Student: The target is a DUF2442 domain-containing protein from Phormidesmis.

Target sequence: MLATKPITTLIESVSYEAKGRCFEISLDNGSKLLVPVDLLVMELWEDGQLKAVPRPTDAQLSTVQVWSGGRSIDIDCIKQNFGLEQLLRAVAS

Starting minibinder sequence: SKKRELEEAIEDLEKNNPDVPENAIEIFYEAAEVLAERGAEAAIRILRQLSEDVADLPEDDPLKKFWRWAMNFLQQ

Predicted structure:
């Protein structure tokens, strides 16, 4: 029996839209995803526990970049990274 | 090296726990690559992608235990 491989969708680009306070994500299959930032859990791992990050500013969020070859987005100045599966789950909730 | 130590631990997790989802295993291996390329803080960011998944698991669940171990291993 031949097992089919899962189709892996990658992020081609990301931008921050300040008016809506959301990330606009273009996927390599032609789809676009709008993710409101307030739906994302932003935390740091400190002293063996997750600690909340203060609500990020537009300036911080505007530095978002595609990361890991399209598997995630990263906001380095606040040390946050979100994988595509996390992003999809956030908007489906 | 820390990358190799992490990869060996991931191999043991897979071997001993076939029920761990493949997407979690992939994230652990990505963290090992990121560890070598960008350092421990960046690898921790990758592992945090699983934080919500492991939150719902029992404290003795192999994935949750491994995730916690890996987070602490990387912080050393």
């Amino acid at each position: 029996m031949l097992a089919t491989k899962p189709i892996t969708t990658l992020i081609e680009s990301v931008s921050y839209e300040a008016k809506g306070r959301c990330f606009e994500i273009s996927l390599d299959n032609g789809s676009k995803l709008l993710v409101p930032v307030d739906l994302l859990v932003m935390e740091l791992w400190e002293d063996g526990q997750l600690k909340a990050v203060p609500r990020p500013t537009d300036a911080q969020l505007s530095t978002v970049q595609v990361w890991s070859g399209g598997r995630s987005i990263d906001i380095d100045c606040i040390k946050q990274n979100f994988g595509l599966e996390q992003l999809l789950r956030a908007v489906a909730s | 090296s820390k990358k190799r130590e992490l990869e060996e631990a991931i191999e043991d997790l897979e071997k001993n726990n076939p029920d761990v989802p493949e997407n979690a295993i992939e994230i652990f291996y990505e963290a090992a690559e990121v560890l070598a390329e960008r350092g421990a803080e960046a690898a921790i960011r990758i592992l945090r992608q699983l934080s919500e998944d492991v939150a719902d698991l029992p404290e003795d669940d192999p994935l949750k235990k491994f995730w916690r171990w890996a987070m602490n291993f990387l912080q050393q």

Tutor: Every structure and change in binding discussed here is a computational prediction rather than an experimental observation.

Student: What does N23L+Q49R do to the starting design?

Tutor: It ranks better and becomes the current lead. In binder helix 2, N23 hydrogen-bonds to target E85, whereas L23 packs against that residue and target L2. In helix 3, R49 gives up glutamine's hydrogen bond to target N81 but forms a salt bridge with E85, still resting on G83 and Q86. Binder P21 also meets target L2, while binder E22 and E26 meet target P6. Charge pairing and added packing could both help.

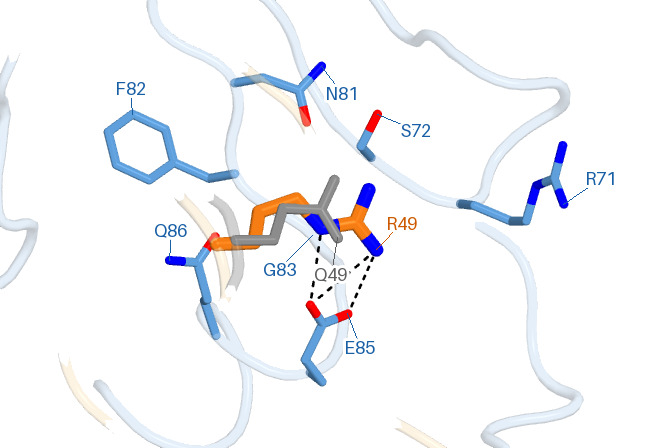
Q49R near target N81, G83, E85 and Q86, with the old side chain gray, the new one orange and target residues blue. In every panel, a dashed line is a polar contact in that particular model; a bond that most other predictions lack is treated as absent in the text.

Student: How about R68Y+Q75E?

Tutor: This pair is predicted to stabilize the complex, so the current lead now carries both edits too. Both lie in binder helix 4. R68 has no lasting target contact, but Y68 lays its ring against target W45. E75 keeps glutamine's packing and hydrogen bond with W45 and adds a hydrogen bond to the backbone of target D47, despite the like charge nearby. Fuller coverage of the tryptophan plausibly contributes, though neither edit is tested alone.

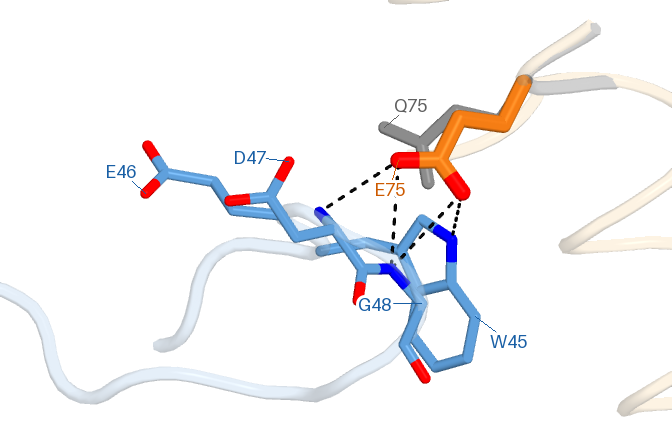
Q75E beside target W45, E46, D47 and G48.

Student: And I27M+R38E, in helix 2?

Tutor: That variant ranks worse and is dropped. M27 packs against target E85, which isoleucine only grazes. However, E38 loses arginine's packing on target W67 and its salt bridge to target D76, and binder E30 comes off target R71. A negative charge may be unwelcome near D76.

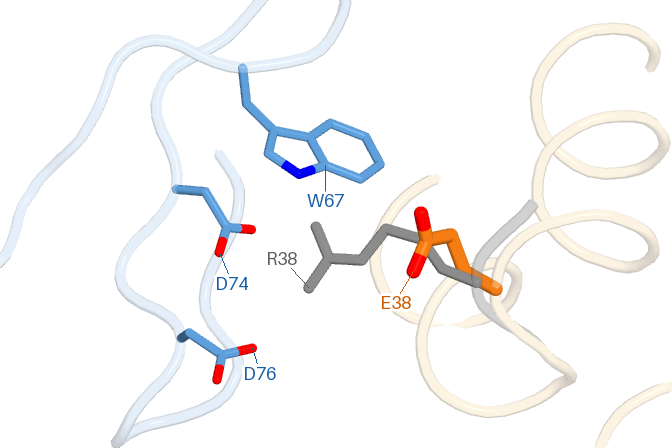
R38E with target W67, D74 and D76.

Student: What happens with R38K+R48K?

Tutor: It ranks about level, so the current lead stays. K38 still lies against target W67 without bridging to D76, suggesting that this salt bridge is dispensable. In helix 3, K48 preserves arginine's hydrogen bonds to target Q80 and the E43 backbone, and its packing on target E43 and L50, losing only L44. Lysine's long, flexible chain seems an adequate substitute.

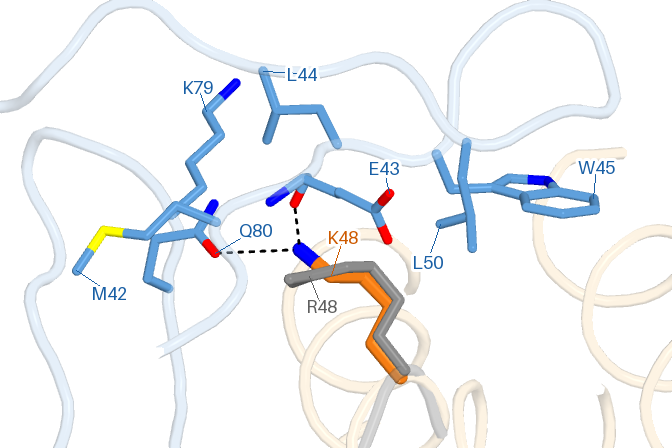
R48K among target E43, L44, L50 and Q80.

Student: What is the prediction for E22P+D53E+E75V?

Tutor: Worse binding is predicted, and none is kept. P22 loses the contact with target P6. In helix 3, D53 packs on target L2, hydrogen-bonds to its backbone and pairs with target R89; the longer E53 merely brushes L2. V75 cannot form side-chain hydrogen bonds and hardly reaches target W45. With losses at each site, the cause cannot be narrowed down.

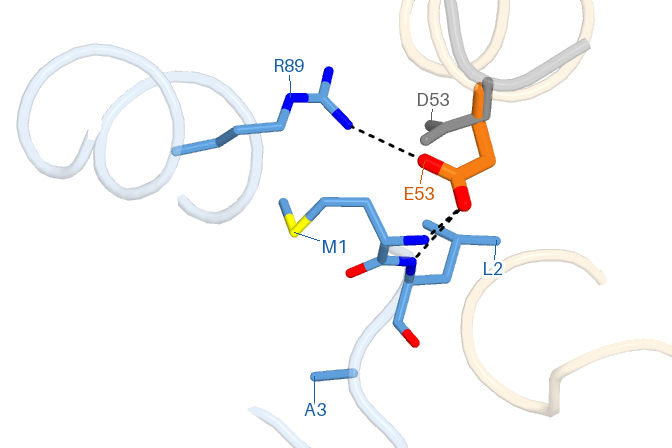
D53E near target L2 and R89.

Student: How does R38L+R45I+L63N fare?

Tutor: It ranks far worse and is discarded. No reliable bound arrangement emerges, so the new contacts are unknown. In the current lead, R45 of helix 3 forms salt bridges with target D74 and D76 and lies along K79, Q80 and N81. Isoleucine has neither that charge nor that reach. But the variant also replaces R38 and makes helix 4's L63, which skims target L2, polar, so R45I is only a suspect.

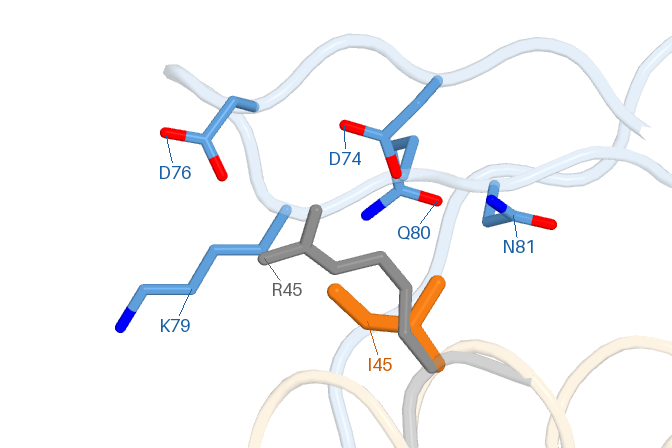
R45I, with the variant laid onto the earlier design's pose, near target D74, D76, K79, Q80 and N81.

Student: What about L23E+E30L+D53E?

Tutor: These edits are predicted to destabilize the complex and are left behind. L23 rests on target A3 and E85 in the current lead, while E23 holds neither, perhaps repelled by E85. In helix 2, L30 gives up the hydrogen bond to target S68 and the packing on R71. E53 touches target L2 but again lacks aspartate's polar contacts. Binder E22 and E26 also leave target P6.

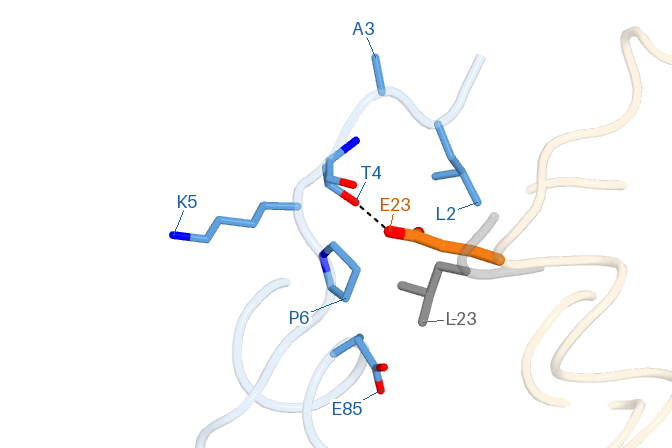
L23E with target L2, A3, P6 and E85.

Student: Where does E22I+E41Q+Y68L land?

Tutor: It ranks worse, so the current lead holds. I22 only skims target T4, K5 and P6, where glutamate packs on P6. In helix 3, neutral Q41 loses glutamate's contact with the positive target K79. L68 scarcely meets target W45, suggesting that leucine cannot replace tyrosine's broad ring there. Any of these losses could matter.

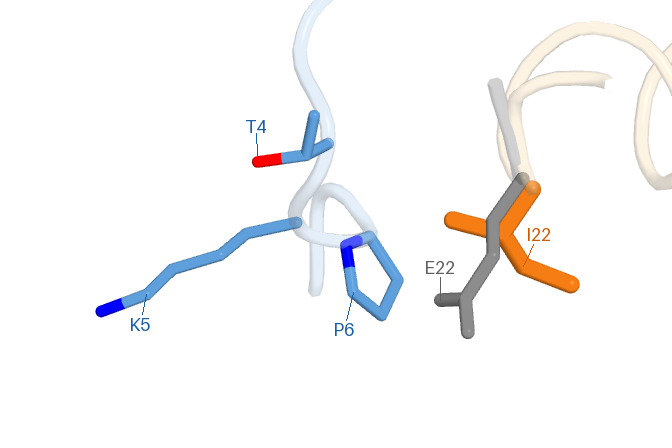
E22I beside target T4, K5 and P6.

Student: And the helix 3 edits R48Y+L50F?

Tutor: The variant is predicted to bind worse and is set aside. Y48 packs on target E43, L44, W45 and L50, exchanging arginine's hydrogen bonds for one to the W45 backbone. Binder F50 reaches target L2, where leucine has no stable contact. Meanwhile binder R49 gains a hydrogen bond to target N81 but loses its E85 salt bridge and its backbone hydrogen bond to Q86. The rings may add packing at a neighbor's expense.

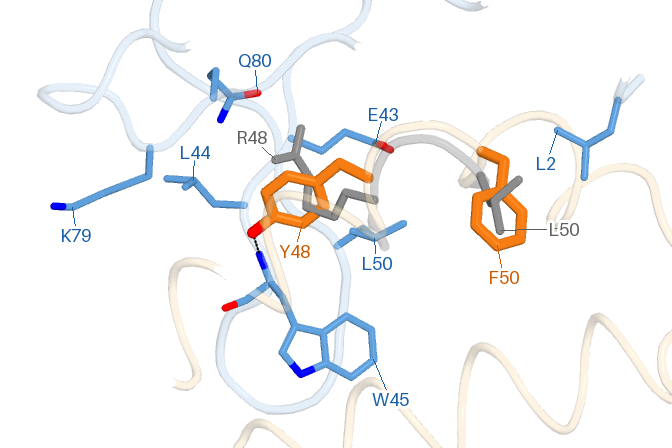
R48Y and binder L50F with target L2, E43, L44, W45 and L50.

Student: What comes of L23Y+L50E+D53Q?

Tutor: Much worse binding is predicted, with no trustworthy placement on the target, and the edits are dropped. Y23 puts a bulky ring where leucine fits against target A3 and E85. Q53 removes the charge that pairs with target R89. Binder L50 has no steady target contact, so a charge there might instead disturb the binder's own fold. All of this is inference from the current lead.

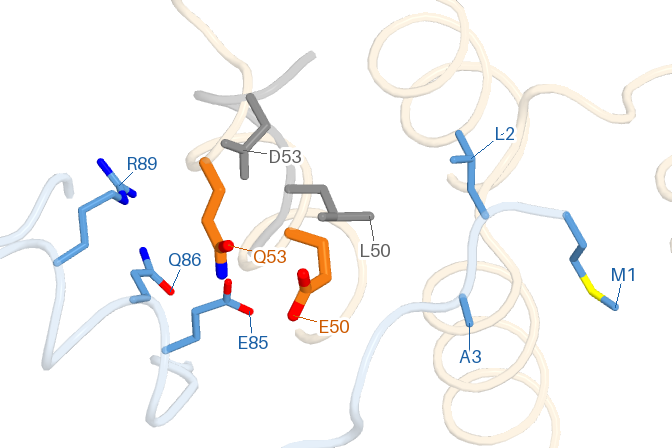
D53Q and binder L50E near target L2, E85, Q86 and R89.

Student: How does L23V+R45L+E52R compare?

Tutor: It ranks far worse, also without a dependable bound structure, and is not kept. L45 cannot form arginine's salt bridges to target D74 and D76. V23 shortens the side chain facing target A3 and E85, and R52 reverses the charge of a helix 3 residue that rests on target V41. Suspicion of position 45 grows, without proof.

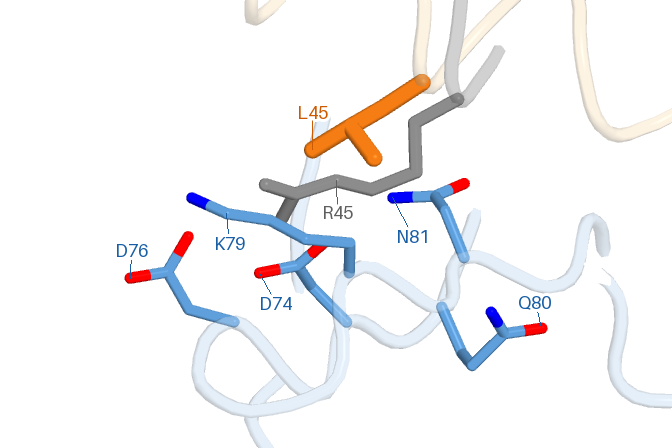
R45L with target D74, D76, K79, Q80 and N81.

Student: What does E30Q+S51W give?

Tutor: It is predicted to destabilize the complex, leaving the current lead in place. Q30 stays against target R71 but loses its charge and the hydrogen bond to target S68. In helix 3, W51 packs on target L50, which serine only grazes. Binder E52 trades its contact with target V41 for a salt bridge to R89. Those gains apparently fail to cover the losses.

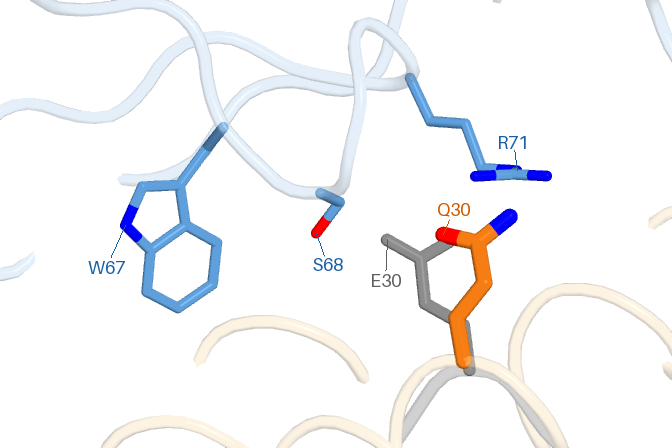
E30Q beside target W67, S68 and R71.

Student: And A24Y+R38W?

Tutor: Predicted binding is essentially unchanged, and neither edit is adopted. Position 24 in helix 2 makes no steady target contact as alanine or tyrosine. W38 packs on target W67 without arginine's salt bridge, much as K38 does. Together, those variants suggest that covering W67 matters more here than carrying a positive charge.

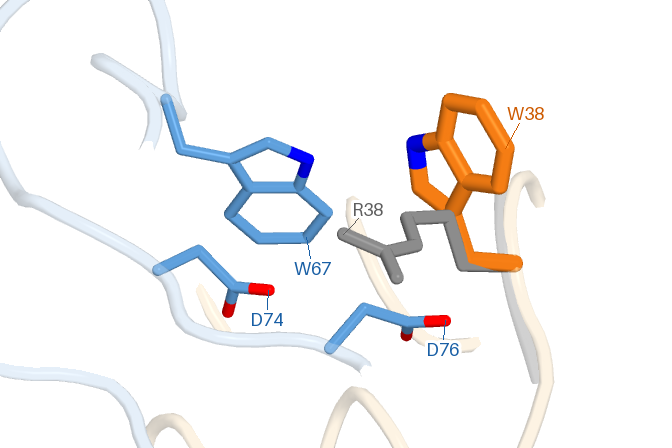
R38W near target W67, D74 and D76.

Student: What about E26L+N72F?

Tutor: That variant ranks about the same, so the current lead remains. L26 rests on target P6 as glutamate does, so the charge seems unnecessary. In helix 4, F72 packs on target W45 and G48, which asparagine hardly touches. The contacts do not explain why this extra packing brings no gain.

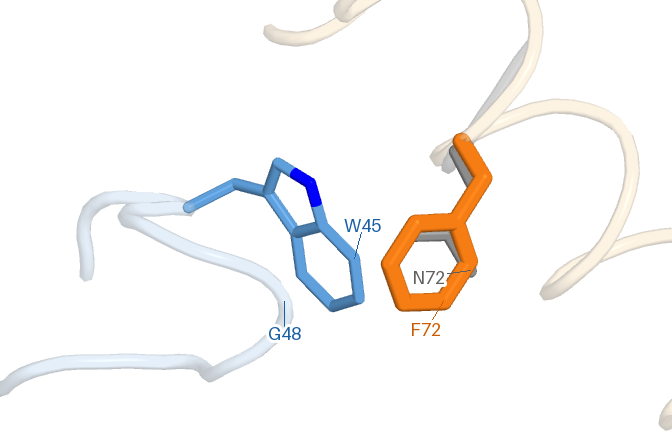
N72F with target W45 and G48.

Student: How does E26A+R45Q come out?

Tutor: It is predicted to bind far worse and is rejected. A26 no longer reaches target P6. Q45 keeps only the contact with target K79, losing the salt bridges to D74 and D76 and the packing on Q80 and N81. Binder R48 also slips off target L44. The loss at position 45 looks the more serious, though the alanine may contribute.

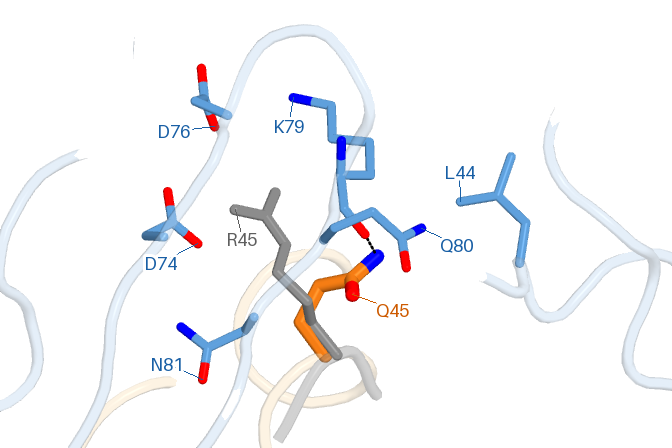
R45Q among target D74, D76, K79, Q80 and N81.

Student: What is the effect of P21I+I46A?

Tutor: It ranks worse and is not carried forward. I21, in the loop before helix 2, keeps proline's contact with target L2 but lacks its backbone rigidity. In helix 3, A46 largely withdraws from target W67, although binder A42 now packs there. Binder E30 loses target R71, and binder E52 loses target V41. A looser loop or a gap left by alanine could be responsible.

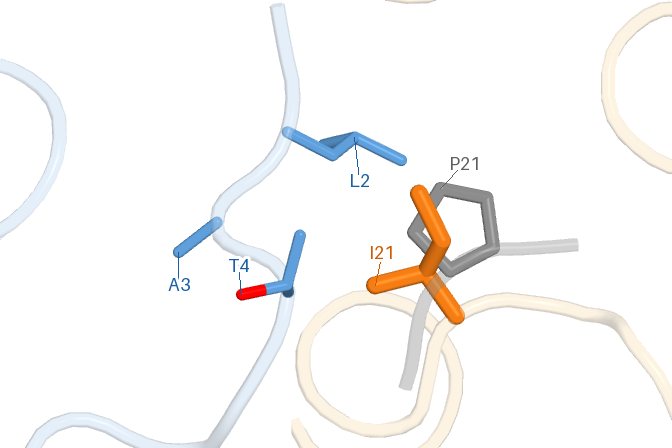
P21I beside target L2, A3 and T4.

Student: And E41N+M71E?

Tutor: The pair is predicted to destabilize the complex greatly, with no credible binding arrangement, and is dropped. N41 shortens and neutralizes the side chain lying against target K79. In helix 4, E71 puts a charge where methionine packs on target W45. Burying a carboxylate against that ring would probably be costly, but the effects cannot be separated.

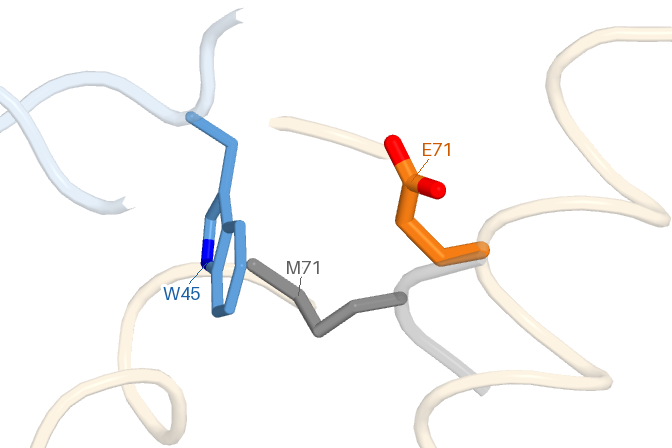
M71E with target W45.

Student: What happens with I46V+R48I+F66M?

Tutor: This variant is predicted to bind better and becomes the current lead. I48 sheds arginine's hydrogen bonds but keeps the packing on target E43, L44 and L50, so a compact hydrophobic side chain seems sufficient. V46 only brushes target W67 and N81, while binder A42 settles on W67. Binder S51 gains a hydrogen bond to target E43, and binder R49 gains one to N81, losing its backbone bond to Q86 but keeping the E85 salt bridge. Position 66 in helix 4 has no lasting target contact before or after. No single edit can take the credit.

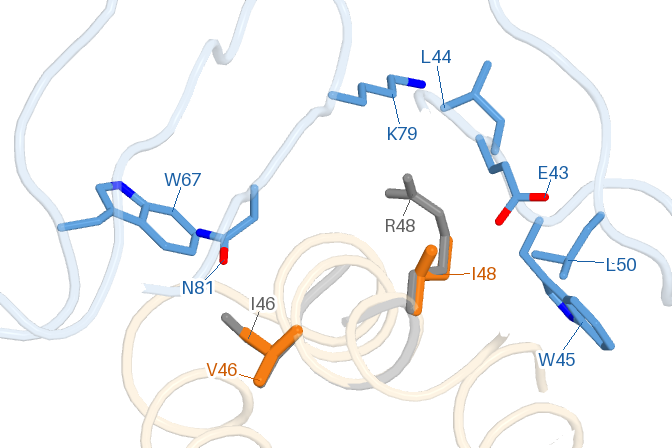
R48I and I46V with target E43, L44, L50, W67 and N81.

Student: How about I27L+R45K+W67F?

Tutor: It ranks far worse, so the current lead stands. L27 loosens isoleucine's packing on target E85. Binder W67, in helix 4, packs on target W45, whereas F67 leaves it and only skims target L50. K45 retains the salt bridges to target D74 and D76, so lost charge pairing there cannot explain this result. The smaller ring at 67 or lysine's different geometry might.

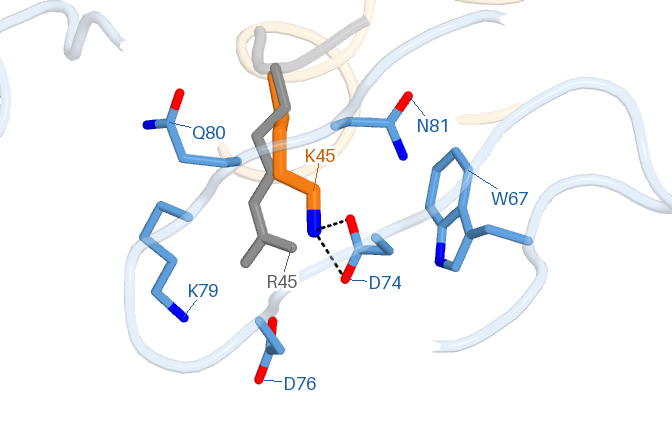
R45K near target D74, D76, K79, Q80 and N81.

Student: Which design is best overall?

Tutor: The one carrying N23L+I46V+R48I+Q49R+F66M+R68Y+Q75E. It ranks far better than the start, and its interface is predicted with confidence.

Its sequence is: SKKRELEEAIEDLEKNNPDVPELAIEIFYEAAEVLAERGAEAAIRVLIRLSEDVADLPEDDPLKKMWYWAMNFLEQ

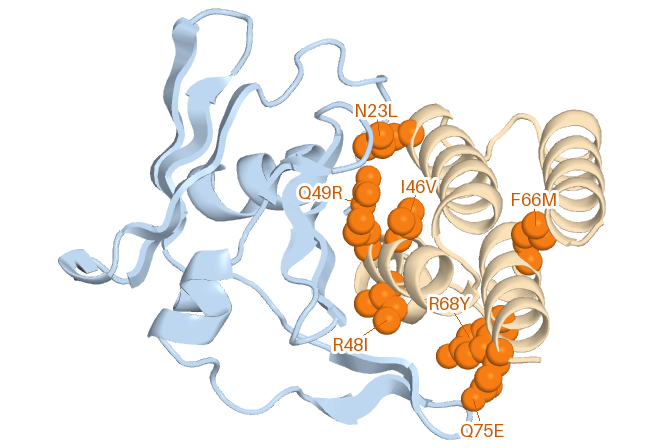
The whole final complex, with the target pale blue, the binder pale orange and side chains that differ from the start as orange spheres.

Student: So what does this target want from a binder?

Tutor: The predictions favor surrounding target W45 with large aromatic and hydrophobic side chains, here binder W67, Y68, M71 and I44, with E75 supplying a hydrogen bond. They also favor arginine at binder 45, facing target D74 and D76. Every variant replacing it ranks far worse, though each includes other edits.

The best design pairs binder R49 with target E85, and binder D53 with target R89 and the L2 backbone. Binder E30 hydrogen-bonds to target S68, binder E41 rests on target K79, and binder L23 packs on target E85. Position 48 suits isoleucine against target E43, L44 and L50, while position 38 tolerates arginine, lysine or tryptophan against target W67.

The predictions argue against shrinking the side chains around target W45, lengthening binder D53, or placing acids at binder 23, 38 or 71. Extra bulk offers no reliable gain, so added packing should preserve the polar contacts around it.